# Side-chain swaps in a minibinder against a Micrarchaeota tRNA-binding domain

The target is a tRNA-binding domain-containing protein from Candidatus Micrarchaeota, possibly just one domain of it.

Target sequence: MATLEDFQKLDLRVGKVIDVQDADTKKPMYVLKIDFGELGIKQAIAGIKPFYTEEEILNKKFIFVVNIEPKKIANVLSECMILAASFNDKEKVVILQPEKDIEIGSKVS

Starting binder: EEEELSKEQLKWLIEVVEDFLDWIDDMMAEGGGDDEDWKAYKEWMKEVAELAREFLKKLKKALKS

Structure prediction before any mutation:
């Protein structure tokens, strides 16, 4: 690890979504399970359900932040957060995906 | 050695983190009133945003050097 330890950073990893379920929440959210290879499988609550179907995200690779404190939401311990971007004030939400340059399961940051 | 990330990679990562913060801000601005699960999610996103802002600050410094 680099000596960037004296500042907080985001640990960004490529993960493959291996399960998608509806969260038991009033707001439309998913419970995702993500395979990060050697880091293992983590779960996440994600507010992307209004923008993406299960089919559009299942078995696909995305970028996640993995060094955050887990939070219990709707009786699910959410352990990582998917990276998304909003365009034109939420008209479009894009989930960030890796290019060839970023190896699966490796650190981005 | 000194370029774990190239200037191109730093610029890209800065943009990614800035876009991520914009997403968080949009989600934080959504109403949900008294929904406890939504409030917990927003609190969590706020914590992540604080971490992301500190990271962004460091990325911008790295780009200048």
């Amino acid at each position: 690890m680099a000596t960037l330890e004296d500042f907080q950073k985001l640990d960004l990893r490529v993960g493959k979504v291996i399960d998608v379920q509806d969260a038991d929440t009033k707001k439309p959210m998913y419970v995702l399970k993500i395979d990060f290879g050697e880091l293992g499988i983590k779960q996440a609550i994600a507010g992307i359900k209004p923008f993406y179907t299960e089919e559009e995200i299942l078995n696909k690779k995305f970028i996640f932040v993995v060094n955050i404190e887990p939070k219990k939401i709707a009786n699910v311990l959410s352990e990582c957060m998917i990276l998304a971007a909003s365009f034109n004030d939420k008209e479009k939400v894009v989930i960030l995906q890796p290019e060839k340059d970023i190896e699966i399961g490796s650190k981005v940051s | 050695e000194e370029e774990e990330l190239s200037k191109e990679q730093l610029k890209w990562l800065i943009e990614v983190v800035e876009d991520f913060l914009d997403w968080i801000d949009d989600m934080m601005a959504e109403g949900g009133g008294d929904d406890e699960d939504w409030k917990a999610y927003k609190e969590w996103m706020k914590e992540v945003a604080e971490l992301a802002r500190e990271f962004l600050k460091k990325l911008k410094k790295a780009l200048k050097s």

All structures and binding effects here come from computation, not experiment.

## The helix faces and the connecting loop

The first variant was F20M+D37K. Binder Phe20, in helix 1, had rested on the target's Met81 and Leu83. Binder Asp37, in helix 2, had touched target Thr25 and Ala74 and hydrogen-bonded to the Ala74 backbone. The result was a far poorer predicted binder, with no reliable docking. Methionine gives up a rigid ring, and lysine cannot accept a hydrogen bond as aspartate does, so either swap could have been responsible.

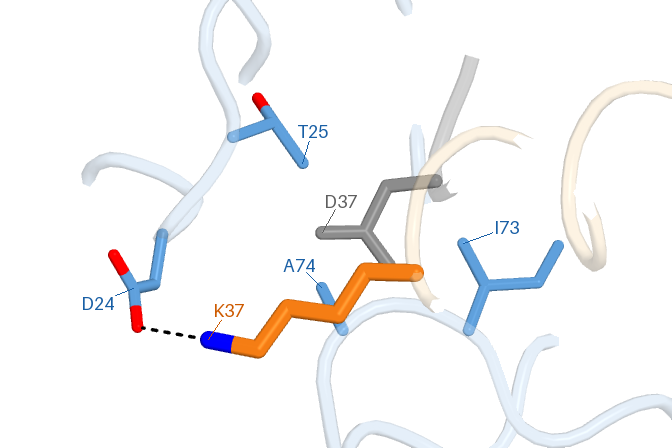
D37K near target Asp24, Thr25, Ile73 and Ala74, with the old side chain gray, the new one orange and target residues blue. Here and below, any dashes link polar atoms that lie close in one sampled model; the description keeps to bonds found in a majority of the models.

Next came E4Q+D35T+E43Y+A52K. Binder Glu4 had grazed target Ala2, and loop residue Asp35 had leaned on target Lys26. In helix 2, Glu43 had formed a salt bridge with target Lys71, and Ala52 had sat against target Leu10. This too was a much poorer predicted binder, without a dependable pose. A long, charged lysine against a leucine is a plausible culprit, though the swaps cannot be separated.

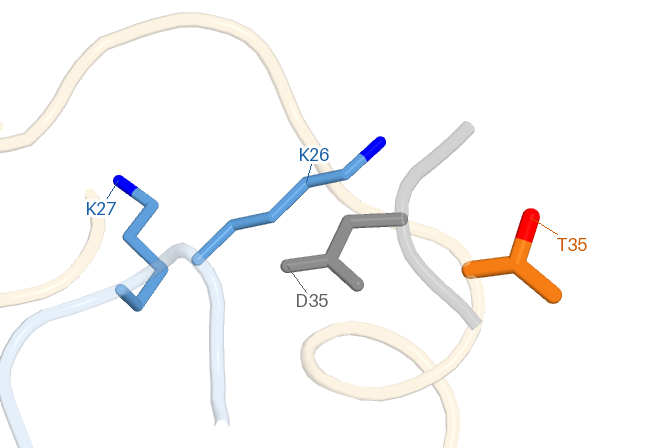
D35T beside target Lys26 and Lys27, with the variant laid onto the earlier design's pose.

W38F changed a helix 2 tryptophan that lay on the target's Lys27 and Met29. It was about as good a predicted binder as the start and was not kept. Phe38 touched the same residues, while binder Glu30 and Asp35 picked up contacts with target Lys27. The smaller ring apparently covered this spot well enough.

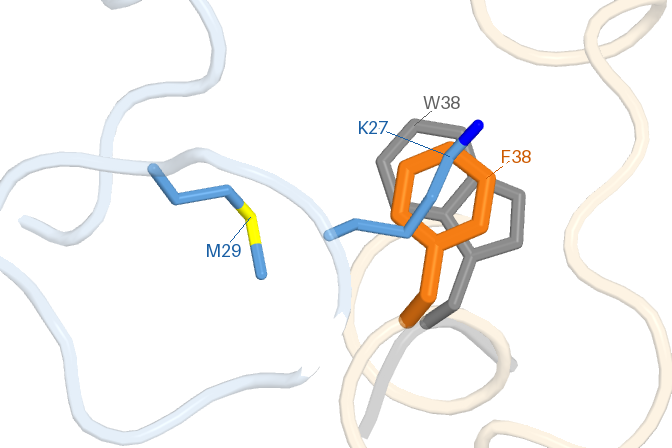
W38F next to target Lys27 and Met29.

In L5F+D19Y, binder Leu5 had no lasting target contact, and Asp19 in helix 1 had touched target Ala85. Predicted binding hardly moved, so the starting design stayed. Phe5 reached the target's Leu4 and Ser109, and Tyr19 added target Phe87 while keeping Ala85. Extra aromatic contact did not automatically bring a gain.

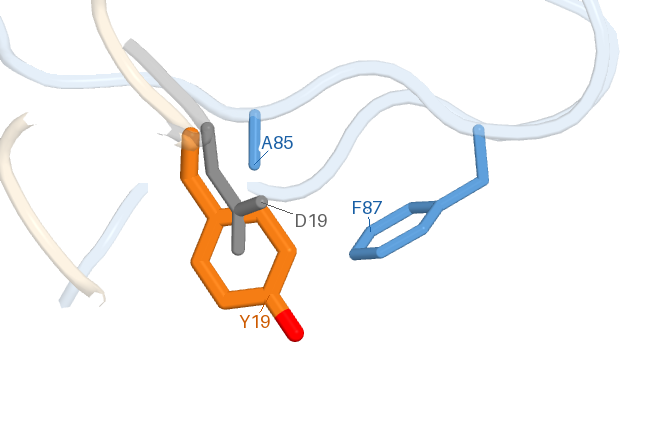
D19Y with target Ala85 and Phe87.

D26V+Y41R+V48T+F55L reached across both helices. Binder Asp26 had hydrogen-bonded to target Ser86. Tyr41 had nestled against the target's Met29, Ile45 and Ile73 and bonded to its Gly47 backbone. Val48 had touched target Ile68 and Met81, and Phe55 had covered target Phe7, Lys9 and Leu10. The variant was a far poorer predicted binder, and its placement was uncertain. Removing hydrogen bonds while putting charge and polarity on greasy surfaces probably hurt, but no single swap can be blamed.

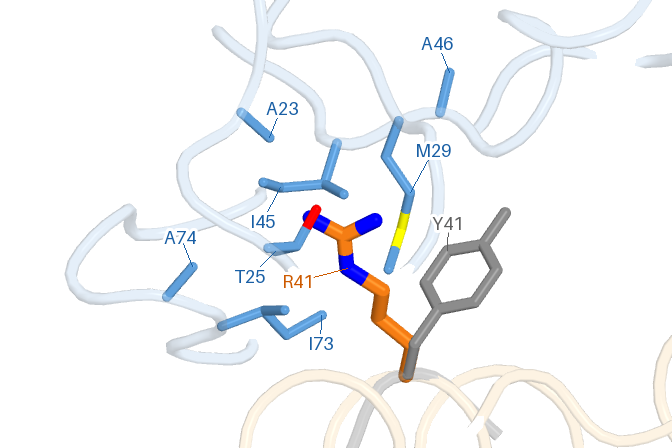
Y41R among target Met29, Ile45, Ala46 and Ile73, with the variant laid onto the earlier design's pose.

D26E lengthened the binder acid that bonded to target Ser86. It was neither a better nor a poorer predicted binder and was set aside. Glu26 kept the bond and reached target Lys90, but also approached the like charge of target Asp89. Those effects may have cancelled. Elsewhere, binder Phe55 lost touch with target Phe7.

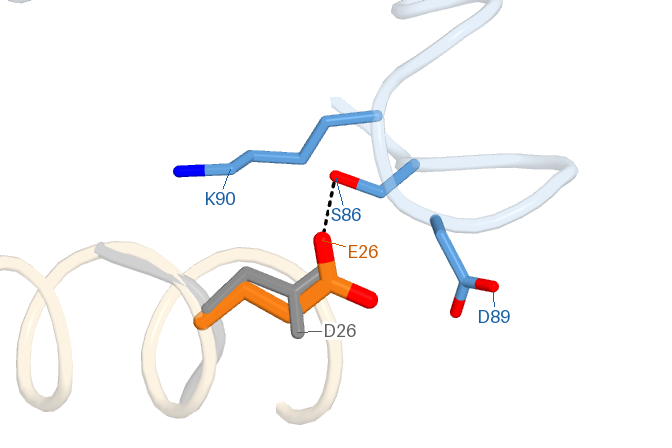
D26E near target Ser86, Asp89 and Lys90.

## The binder's ends and the lysine-facing loop

E4Q+F55Y neutralized the binder glutamate that skimmed target Ala2 and added a hydroxyl to the ring covering target Phe7, Lys9 and Leu10. This pair gave a better predicted binder and became the best design so far. Gln4 made no persistent contact, and Tyr55 held target Lys9 and Leu10 but not Phe7. The contacts do not explain the gain, and neither swap can take the credit alone.

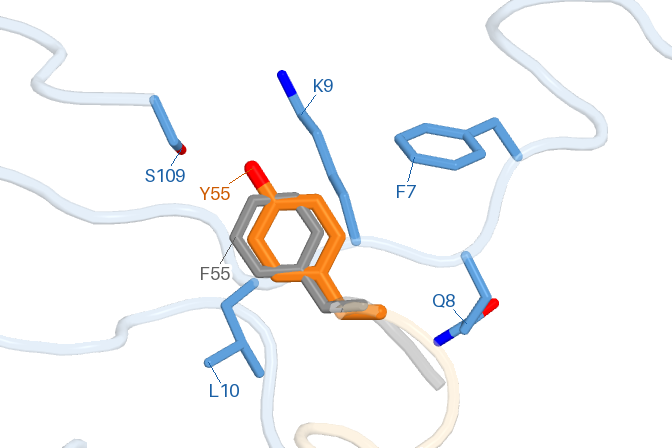
F55Y beside target Phe7, Gln8, Lys9 and Leu10.

D35S shortened the binder loop residue resting on target Lys26. It was a poorer predicted binder and was dropped. Ser35 only brushed that lysine. Binder Met27 and Met45 lost their contacts with target Gly47 and Met81, respectively, and binder Glu47 came near the like-charged target Glu69. An acid probably suits this loop because it faces the target's Lys26 and Lys27.

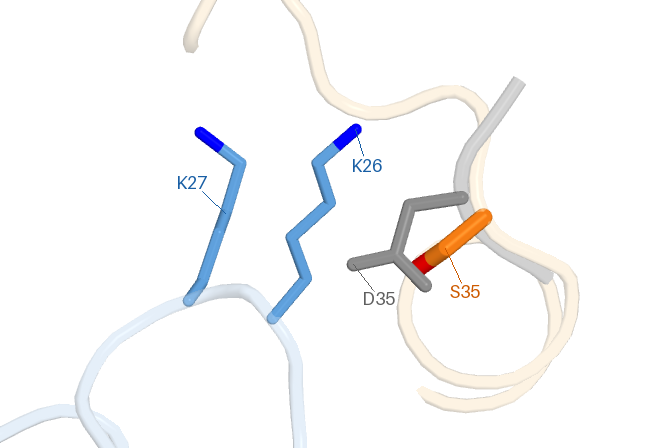
D35S near target Lys26 and Lys27.

E1S replaced the binder's first residue, which had no regular contact with the target. The variant was a better predicted binder and was carried forward. Ser1 also stayed clear, and binder Met45 lost its contact with target Met81. Trimming the acidic N-terminus may have helped indirectly, but the contacts offer no explanation.

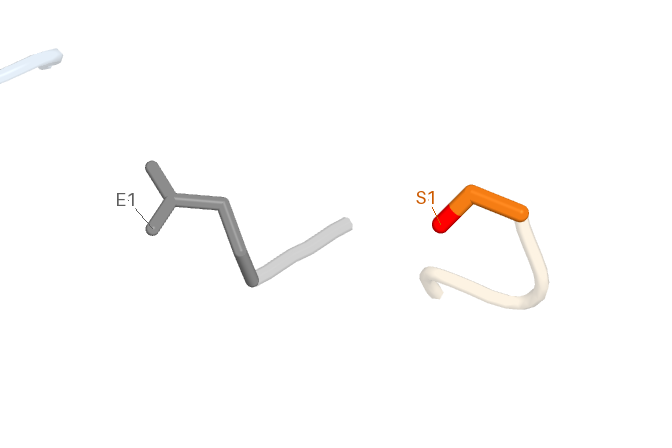
E1S, with the old binder laid onto the new pose and no target residue close enough to draw.

## The helices along the hydrophobic surface

D37L put a nonpolar side chain in place of the binder aspartate that touched target Thr25 and bonded to the Ala74 backbone. On its own, it made a far poorer predicted binder with no credible pose. Leucine has roughly aspartate's shape but cannot hydrogen-bond through its side chain, which suggests the polar interaction mattered. It also made D37K a stronger suspect in the first variant.

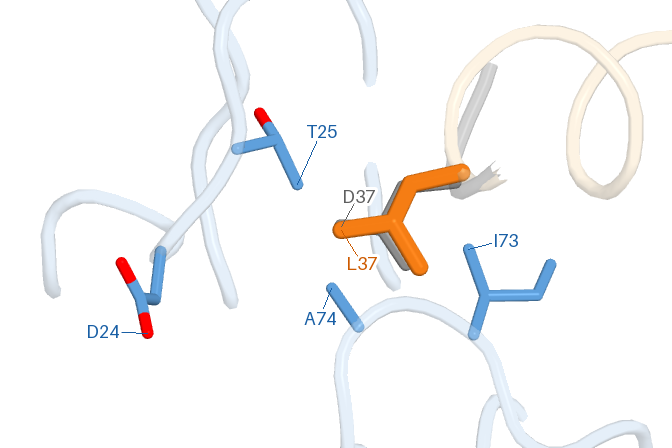
D37L near target Asp24, Thr25, Ile73 and Ala74.

E2L+V16I+D22G+W38F followed. Binder Glu2 had no stable contact, Val16 had touched target Leu96, Asp22 had grazed target Ser86, and Trp38 had lain on target Lys27 and Met29. Out came a better predicted binder, and all four swaps were kept. Each position's contacts stayed as they were. However, binder Asp26 gained a backbone hydrogen bond with target Lys90, Met27 met that same lysine, and Asp35 bonded to the backbone of target Lys26. The binder may have settled in more closely. W38F had been neutral alone in the starting design, and the source of this gain remained open.

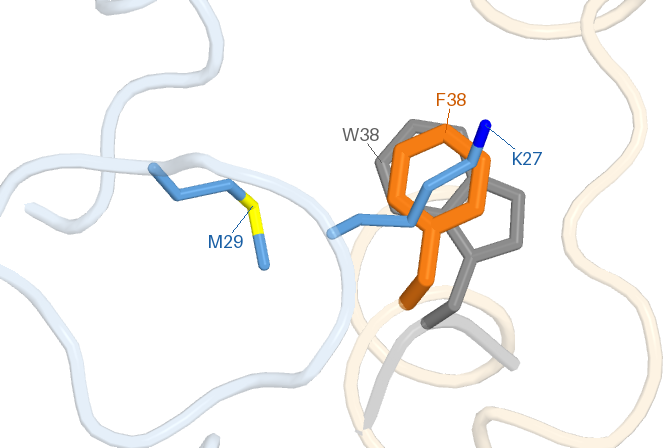
W38F against target Lys27 and Met29.

F20K+E43D altered the binder ring lying on target Val65, Met81 and Leu83, along with the glutamate paired with target Lys71. This was a much poorer predicted binder that could not be placed with confidence. Burying lysine on that hydrophobic patch was probably costly, and the shorter acid may have struggled to reach target Lys71.

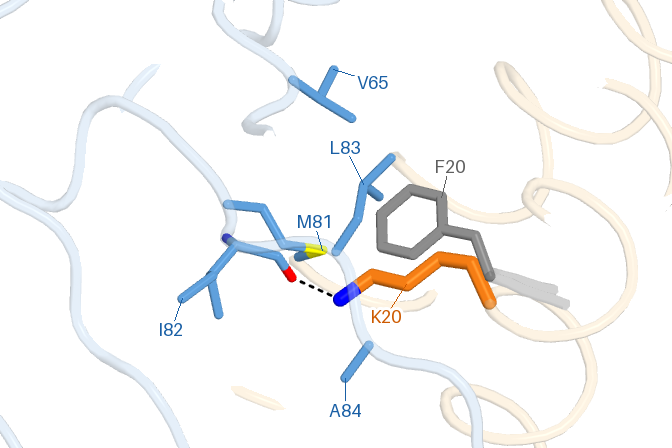
F20K among target Val65, Met81, Ile82, Leu83 and Ala84.

In D34Y+M45I, binder loop residue Asp34 had only skimmed target Lys26, while Met45 in helix 2 had contacted target Met81 in the model used for comparison. A far poorer predicted binder resulted, with no trustworthy pose. Such modest contacts do not account for so large a loss. Tyrosine might have disturbed the loop, or branched isoleucine the helix packing.

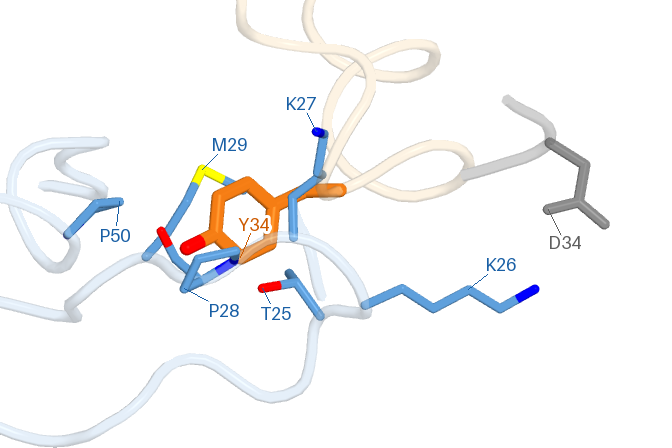
D34Y near target Thr25, Lys26, Lys27 and Pro28, with the variant laid onto the earlier design's pose.

## Helix 2 around target Lys71

E43Q+L51M changed binder Glu43, salt-bridged to target Lys71, and Leu51, which rested on target Leu10. It was an equally good predicted binder, more or less, and was not adopted. Gln43 scarcely reached the lysine, while Met51 kept target Leu10 and added Asn67. Either the salt bridge was dispensable or the methionine made up for it.

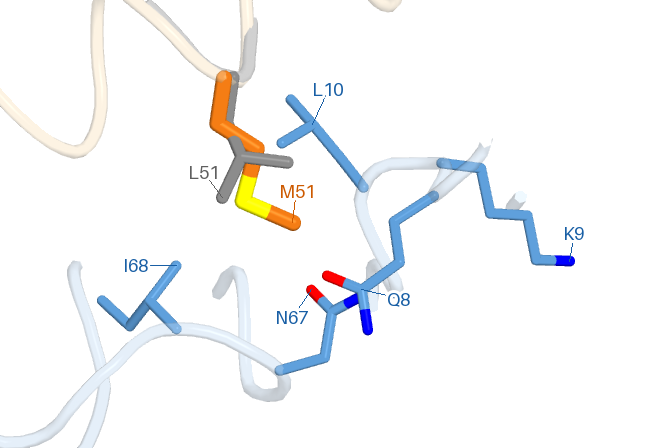
L51M with target Leu10, Asn67 and Ile68.

D34N+D37Q+E47Y+K61R replaced three binder acids and a lysine. Asp34 had brushed target Lys26, Asp37 had held target Thr25 and Ala74, Glu47 had paired with target Lys71, and Lys61 had made no steady contact. The variant was a far poorer predicted binder, lacking a convincing pose. D37Q is a natural suspect, since lysine and leucine there had also accompanied large losses, but the other swaps may have contributed.

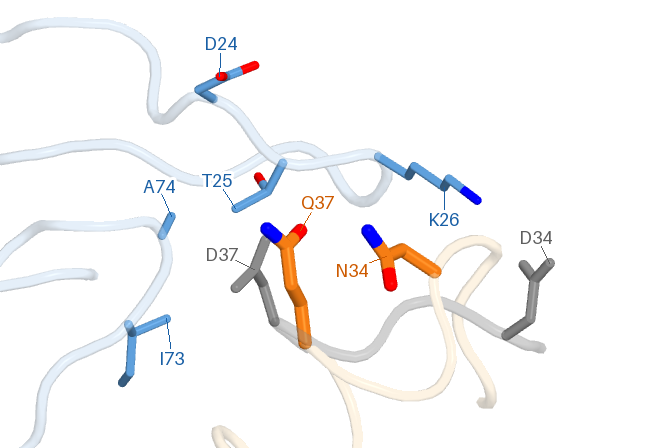
D37Q and D34N near target Thr25, Lys26 and Ala74, with the variant laid onto the earlier design's pose.

W44H+L51M paired the swap beside target Leu10 with a change to binder Trp44. That ring had lain among the target's Ile68, Lys71, Ile73, Ser78, Cys80 and Met81 and bonded to its Glu69 backbone. The variant was a comparable predicted binder, leaving the best design so far in place. His44 lost target Cys80 and the backbone bond, but kept the rest and hydrogen-bonded to Ser78. Met51 touched target Leu10, Asn67 and Ile68. Contacts shifted elsewhere too: binder Glu43 lost its salt bridge, while Trp23 and Glu30 reached target Lys90. The gains may have offset the smaller ring.

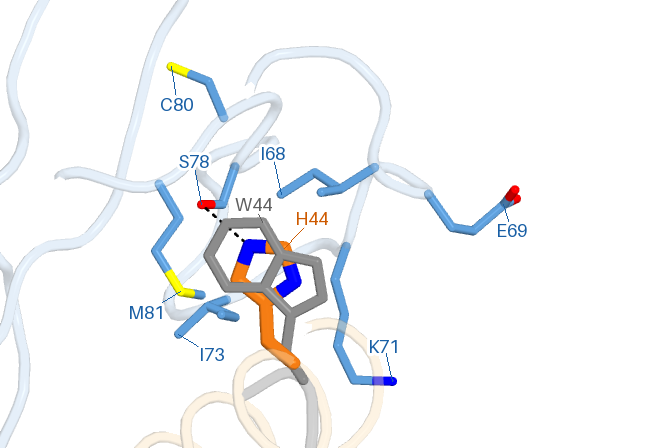
W44H among target Ile68, Glu69, Lys71, Ile73, Ser78, Cys80 and Met81.

## The whole interface

The best design overall carried E1S+E2L+E4Q+V16I+D22G+W38F+F55Y. It was a far better predicted binder than the start, with a confidently modelled interface.

Final binder: SLEQLSKEQLKWLIEIVEDFLGWIDDMMAEGGGDDEDFKAYKEWMKEVAELAREYLKKLKKALKS

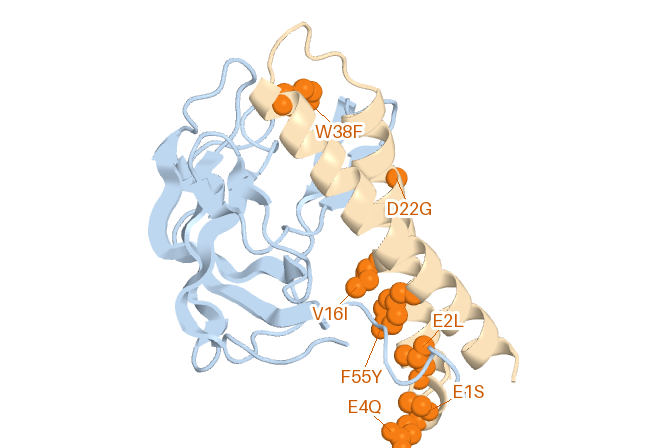
The final complex, with the target pale blue, the binder pale orange and side chains that differ from the start as orange spheres.

The predictions favor a hydrophobic, largely aromatic binder face. Phe20 covered the target's Val65, Met81 and Leu83, and Trp23 lay by its Ile48, Phe51, Ala85 and Val93. Tyr41 combined packing on target Met29, Ile45 and Ile73 with a bond to the Gly47 backbone, while Trp44 and Val48 met target Ile68 and Met81. This support is mostly structural, since Trp23 was never swapped and the others changed only in combinations.

The clearest predicted preferences were for binder Asp37, bonded to the target's Ala74 backbone, and Asp35, facing its Lys26 and Lys27. Other binder positions allowed more choice: tryptophan or phenylalanine at 38, either acid at 26 and, alongside Met51, glutamine at 43 or histidine at 44. Tyr55 and a less acidic N-terminus accompanied the gains, without a clear structural reason.

The predictions argue against replacing those two aspartates and, less directly, against putting lysine or arginine at binder positions 20, 41 or 52, where the target presents hydrophobic side chains.